The target, a helix-turn-helix transcriptional regulator from Cytophagales: MKPTTTFNPTQKRKRVFSLHHKLQRIRNQEIFKLVHNDQFYSLTERERQVLKLLAKDFNNPEIAKSLFISRHTVEQHRKRINAKLGINSIVQLYRYALAFDLV

The starting design, a 77-residue minibinder: GLVKIIRRLKELEKEGLSAEDSDFVISVVSTVIFHGEMSEKSLERLKRLKEQNKGNPRLYEILKDVIDFVEFLAANQ

Computed backbone of the complex, before any changes:
Amino acid sequence: MKPTTTFNPTQKRKRVFSLHHKLQRIRNQEIFKLVHNDQFYSLTERERQVLKLLAKDFNNPEIAKSLFISRHTVEQHRKRINAKLGINSIVQLYRYALAFDLV
Amino acid sequence: GLVKIIRRLKELEKEGLSAEDSDFVISVVSTVIFHGEMSEKSLERLKRLKEQNKGNPRLYEILKDVIDFVEFLAANQ
């Protein structure tokens, strides 16, 4: 790994461009986390476990097996998660997964 | 899905993409997820970046997967 290079204008512009994009990503996640914090923490421990597995693309049988519960119980958890978080699409699920470090 | 794309995004610099371009790619994914927005300029830039790296099969495939993912998200808002 090279030590810190001698600064020049081209590298400054590339570093500023890179920093802007990094800050934008952090801001996206932090704003979402702040706005939705109470909703996320209204989930039970089991509901958070189910949400984490959903974010990993597990289907109901796989979730049921992983958590040692029935498929029916998984369905009930998913209904409660969706109601509590207002999830109507895969994109909404992904927002929670990224903002709350589930993946 | 999301986990695969996160892993692919972490691989960008290892596979030879500059930090600057890697940050751009990750920023586009984040913006589509959190705001449902993808400009035609951003998509064009992603596609150009993929073609610029056609000589690196691993990086080319990663960039293709990212483009497919953001187009999928944009269609499924």

The site had two adjoining parts. Binder helix 2 lay along a largely polar, basic target helix running from K14 to F32. Binder helices 1 and 4, with I33 and F34 from helix 2, covered a more hydrophobic patch around target I90, V91, Y94, L98 and V103. All structures and outcomes here were computed, and none was measured. Each trial was built on and compared with the current lead, initially the starting design.

## Trial 1: L2M, F24Y, S30R

Applied to the current lead, L2M, F24Y and S30R were predicted to strongly disfavor binding. M2 still touched target Y94 and L98, but Y24 lost the packing that F24 had against target F17 and H21. R30 traded a hydrogen bond to target N28 for one to Q29 and put a positive charge beside target R25. Both repulsion and lost packing may have contributed.

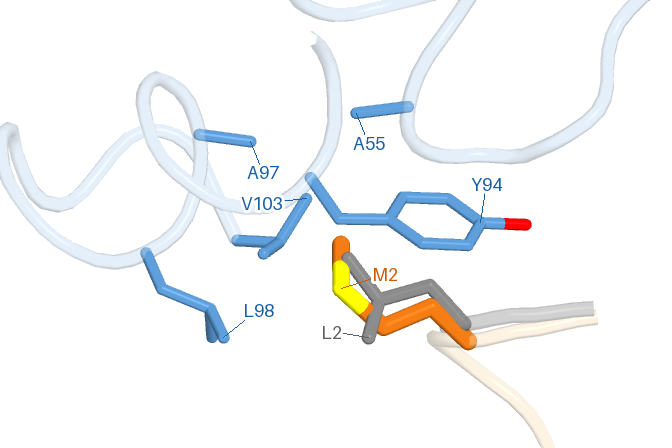
L2M near target Y94, L98 and V103, with the old side chain gray, the new one orange and target residues blue. The close-ups each come from a single predicted structure, whose polar contacts are dashed; the text counts only contacts that most of the models share.

## Trial 2: E20W, T31G, F34Y

For the E20W, T31G and F34Y variant, predicted binding deteriorated. Y34 lost contact with target L98 and A99, perhaps because its hydroxyl suited that nonpolar surface poorly. W20 packed against target S18 in place of F17, and glycine at the peripheral position 31 may have weakened the binder's helix.

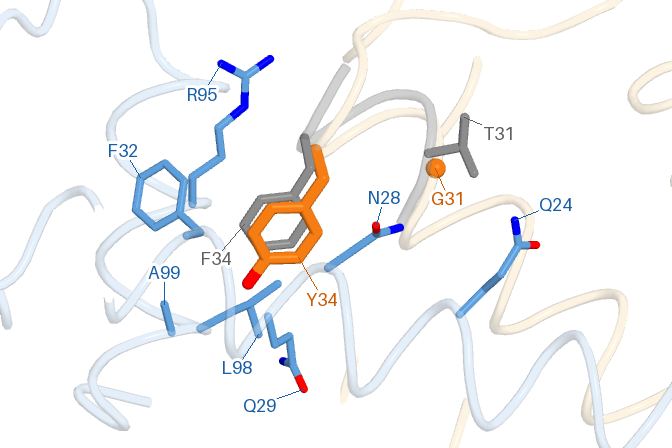
F34Y and T31G near target N28, F32, R95, L98 and A99.

## Trial 3: G1L, L2F, I6L

Carrying G1L, L2F and I6L, the binder was predicted to bind far worse than the current lead. F2 and L6 kept the old packing partners, F2 also reached target V103, and backbone hydrogen bonding shifted from target Y94 to D57. These contacts did not explain so large a drop.

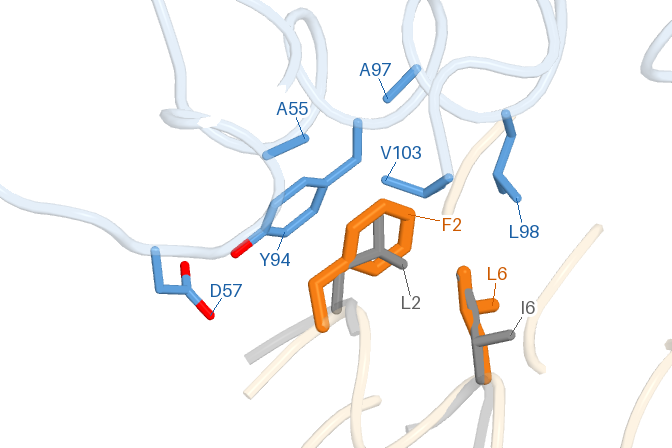
L2F and I6L near target D57, Y94, L98 and V103.

## Trial 4: V3D, Q77F

Predicted binding under V3D and Q77F was severely impaired. V3 had rested against target K56 and V103, while Q77 had only grazed the target. Placing a charge in a packed position may have been costly, but the variant could not be positioned reliably, so its contacts were unknown.

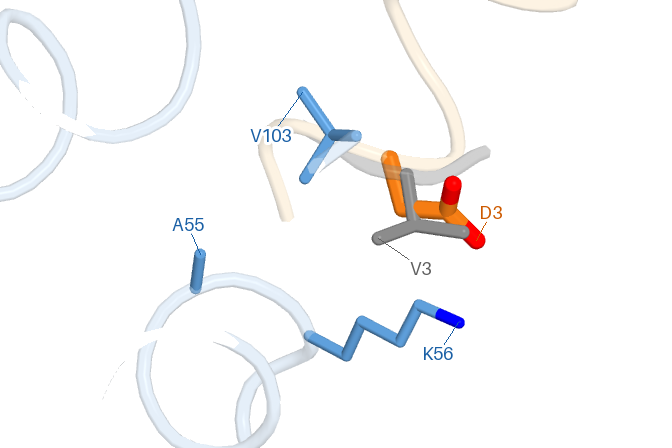
V3D near target A55, K56 and V103.

## Trial 5: V3I, F72Y

With V3I and F72Y, the binder was expected to grip the target worse. I3 still met target K56 and V103, and Y72 still met target I90, so the contacts offered no explanation.

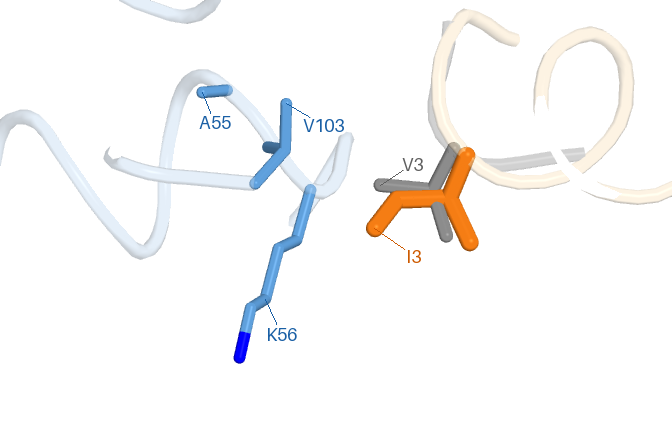
V3I near target A55, K56 and V103.

## Trial 6: L2E, F24Q, F72M

Together, L2E, F24Q and F72M strongly disfavored binding in the prediction. No trustworthy arrangement of the complex emerged. The original residues had all packed against the target, and a glutamate beside target Y94 and L98 was one plausible liability.

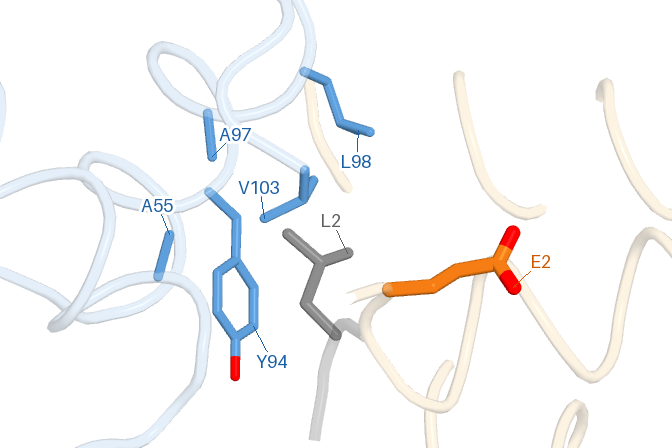
L2E near target Y94, L98 and V103, with the variant laid onto the earlier design's pose.

## Trial 7: L2P, E20Q, I33T

For the L2P, E20Q and I33T variant, computed binding deteriorated sharply. P2 and Q20 kept their packing partners, although proline cannot donate a backbone hydrogen bond and the one to target Y94 disappeared. The smaller, polar T33 lost the packing against target Y94, R95 and L98, a likely contributor that this trial did not isolate.

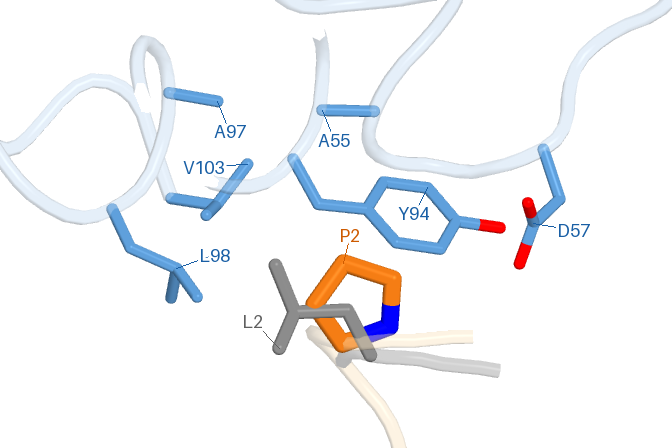
L2P near target D57, Y94 and L98.

## Trial 8: L2F, I6M

Carrying L2F and I6M, the binder was predicted to bind worse than the current lead. F2 added contacts with target A55, A97 and V103, while M6 kept target L98 but lost V103. As in trial 3, wider contact at position 2 did not bring a better design.

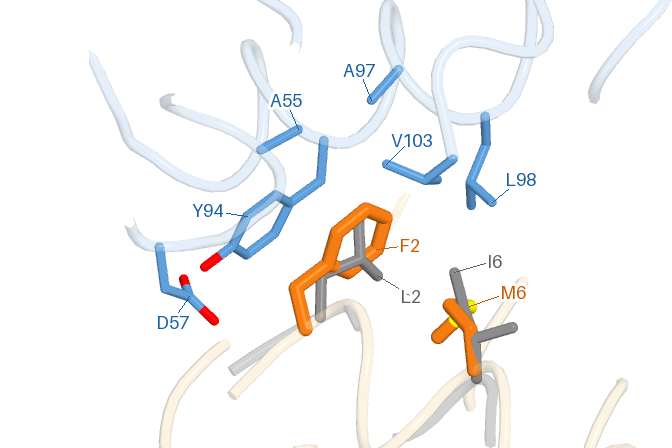
L2F and I6M near target A55, Y94, A97, L98 and V103.

## Trial 9: L2V, E20K, S27G

Modelled binding under L2V, E20K and S27G was greatly impaired. The complex was too uncertain to read contacts from. Judging by the old structure, K20 would have faced the like charge of target K14, and G27 lacked the hydroxyl for hydrogen bonding to target H21 and Q24.

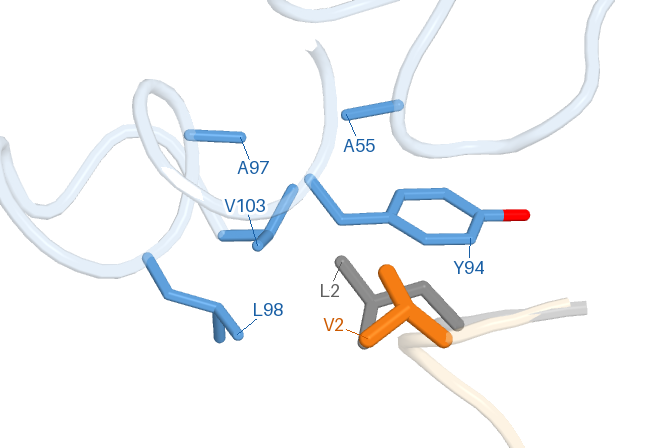
L2V near target Y94, L98 and V103.

## Trial 10: I26Q, H35Q, L63F

With I26Q, H35Q and L63F, the binder was predicted to grip the target better, and it became the current lead. Q26 still lay against target R25, Q35 kept the hydrogen bond to target N28, and position 63 remained without a stable target contact. The unchanged partners left the gain unexplained, though glutamine may have suited the charged R25 better than isoleucine did.

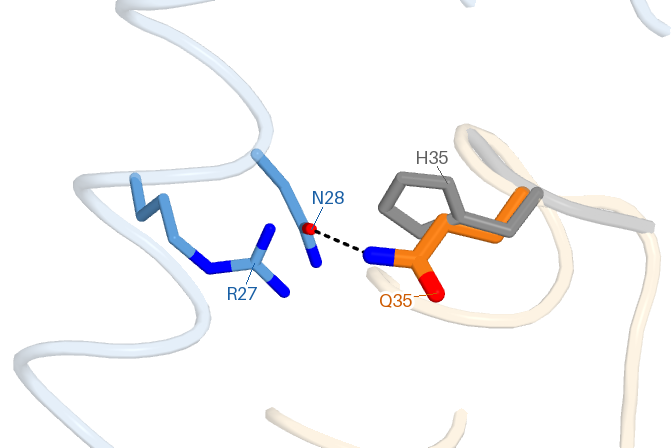
H35Q near target R27 and N28.

## Trial 11: I6F, A19T, G36N

Applied to the current lead, I6F, A19T and G36N were predicted to disfavor binding. F6 kept target L98 but lost V103, as M6 had. Positions 19 and 36 stayed at the fringe of the interface, making the fit at position 6 the likeliest suspect.

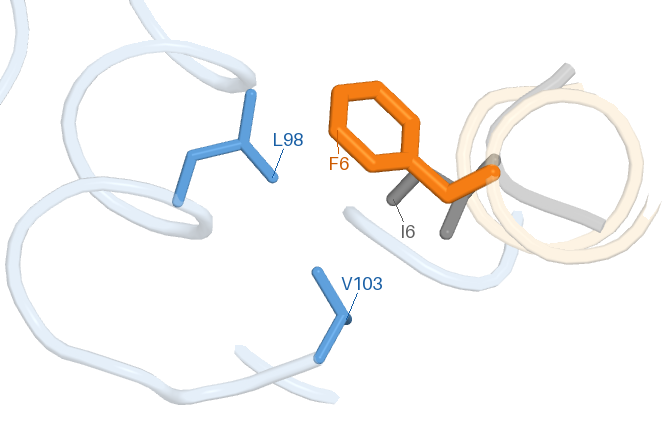
I6F near target L98 and V103.

## Trial 12: D23S, S27T

For the D23S and S27T variant, predicted binding was about unchanged, and neither substitution was kept. S23 gave up the salt bridges to target K22 and R25 but hydrogen-bonded to R25. T27 added packing against target Q24 and R25 and its own hydrogen bond to R25, which may have compensated.

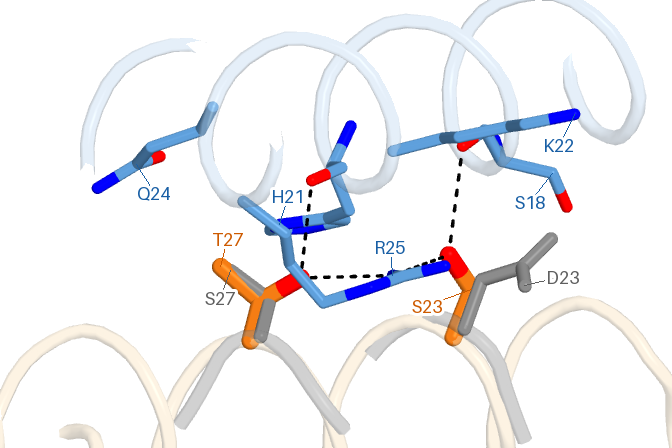
D23S and S27T near target S18, H21, K22, Q24 and R25.

## Trial 13: Q35L, L73F

Carrying Q35L and L73F, the binder was expected to bind far worse than the current lead. L35 touched target N28 but lost the hydrogen bond to it. F73 reached target R95, while binder L2 lost target L98 and binder I33 lost target Y94, suggesting that the added bulk disturbed nearby packing.

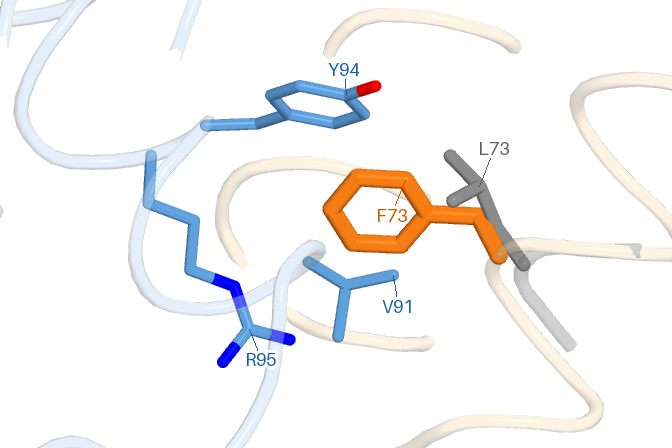
L73F near target V91, Y94 and R95.

## Trial 14: D23N, Q35M

Computed binding under D23N and Q35M was severely impaired. Neutral N23 lost the salt bridges to target K22 and R25, M35 lost the hydrogen bond to target N28, and binder F24 came away from target F17. Trial 12 had tolerated losing those bridges, so they were probably not the whole explanation.

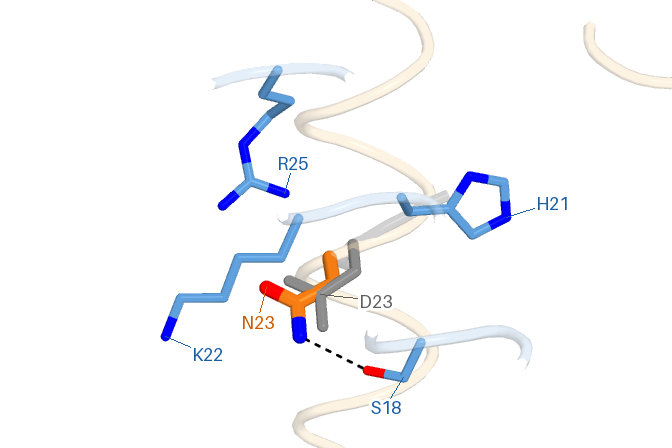
D23N near target S18, K22 and R25.

## Trial 15: F24H, S30N

With F24H and S30N, the binder was predicted to grip the target better, and both substitutions joined the current lead. H24 preserved the ring packing against target F17 and H21. The longer N30 kept a hydrogen bond to target N28 and added one to Q29. Binder E20 gained a salt bridge to target K14, and binder S27 exchanged its bond to target Q24 for bonds to R25 and the H21 backbone. This richer polar network plausibly explained the gain, though neither substitution was tested alone.

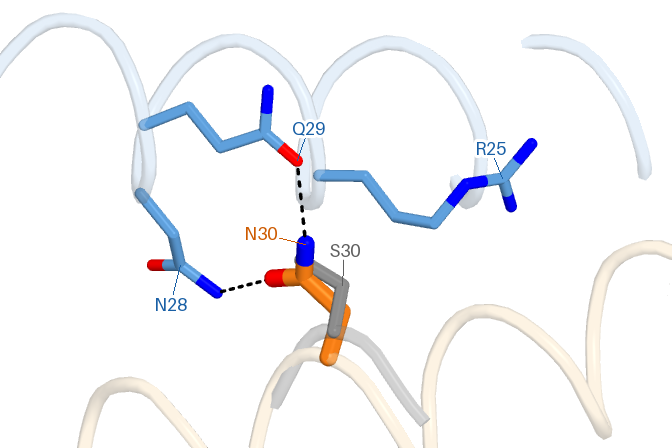
S30N near target R25, N28 and Q29.

## Trial 16: L2Q, L73F

Applied to the current lead, L2Q and L73F were predicted to strongly disfavor binding. Polar Q2 left target Y94 and L98, and F73 also lost Y94. Helix 1 appeared to shift, with binder V3 leaving target K56 and V103 and binder I5 moving onto target Y94.

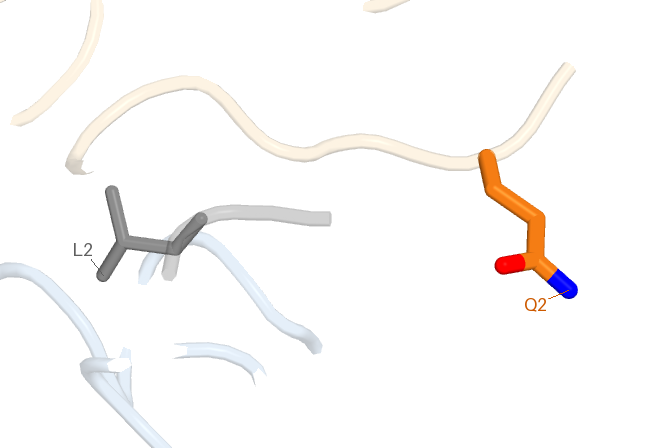
L2Q, with the old binder laid onto the new pose and no target residue close enough to draw.

## Trial 17: L2M, D23S, L73M

For the L2M, D23S and L73M variant, predicted binding deteriorated sharply. Both methionines kept the leucines' partners, but binder I6 lost target V103 and binder I33 lost target Y94. S23 again gave up the salt bridges, this time without T27 alongside. Several small losses may have added up.

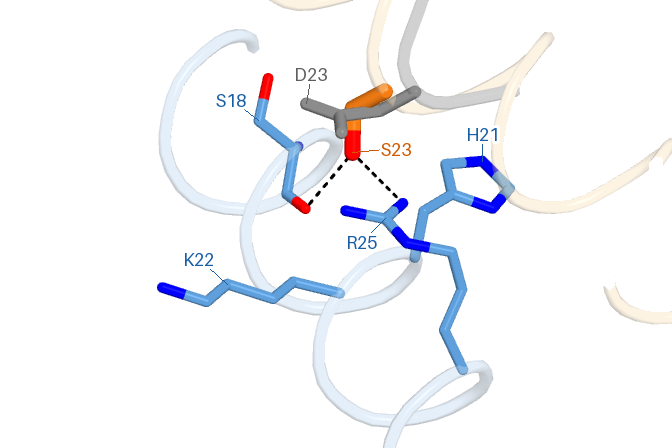
D23S near target S18, K22 and R25.

## The resulting design

The best design came from trial 15. It carried F24H, I26Q, S30N, H35Q and L63F and was predicted to bind far better than the start, with a confidently modelled interface.

Its sequence: GLVKIIRRLKELEKEGLSAEDSDHVQSVVNTVIFQGEMSEKSLERLKRLKEQNKGNPRLYEIFKDVIDFVEFLAANQ

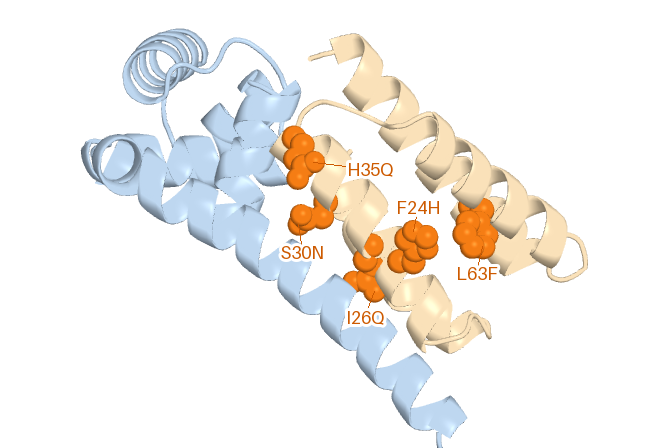
The whole final complex, with the target pale blue, the binder pale orange and side chains that differ from the start as orange spheres.

## What the target wants from a binder

On the hydrophobic patch, the predictions favored aliphatic side chains at binder L2, V3, I6, I33 and L73, covering target V91, Y94, L98 and V103. Binder F69 and F72 added aromatic packing, and F34 bridged the two parts of the site. Every variant that altered this group fared worse, whether the replacement was polar, bulky or conservative, although no substitution was tested singly.

Along the basic helix, the predictions favored polar partners: acids at binder 20 and 23 facing target K14, K22 and R25, a compact ring at 24 against target F17 and H21, a small hydroxyl at 27, and amides at 26, 30 and 35. Changes to avoid, as far as grouped substitutions could show, were positive charge at binder 20 or 30, glycine within helix 2, and a nonpolar residue at 35, even though Q35 was not among the final model's steady contacts.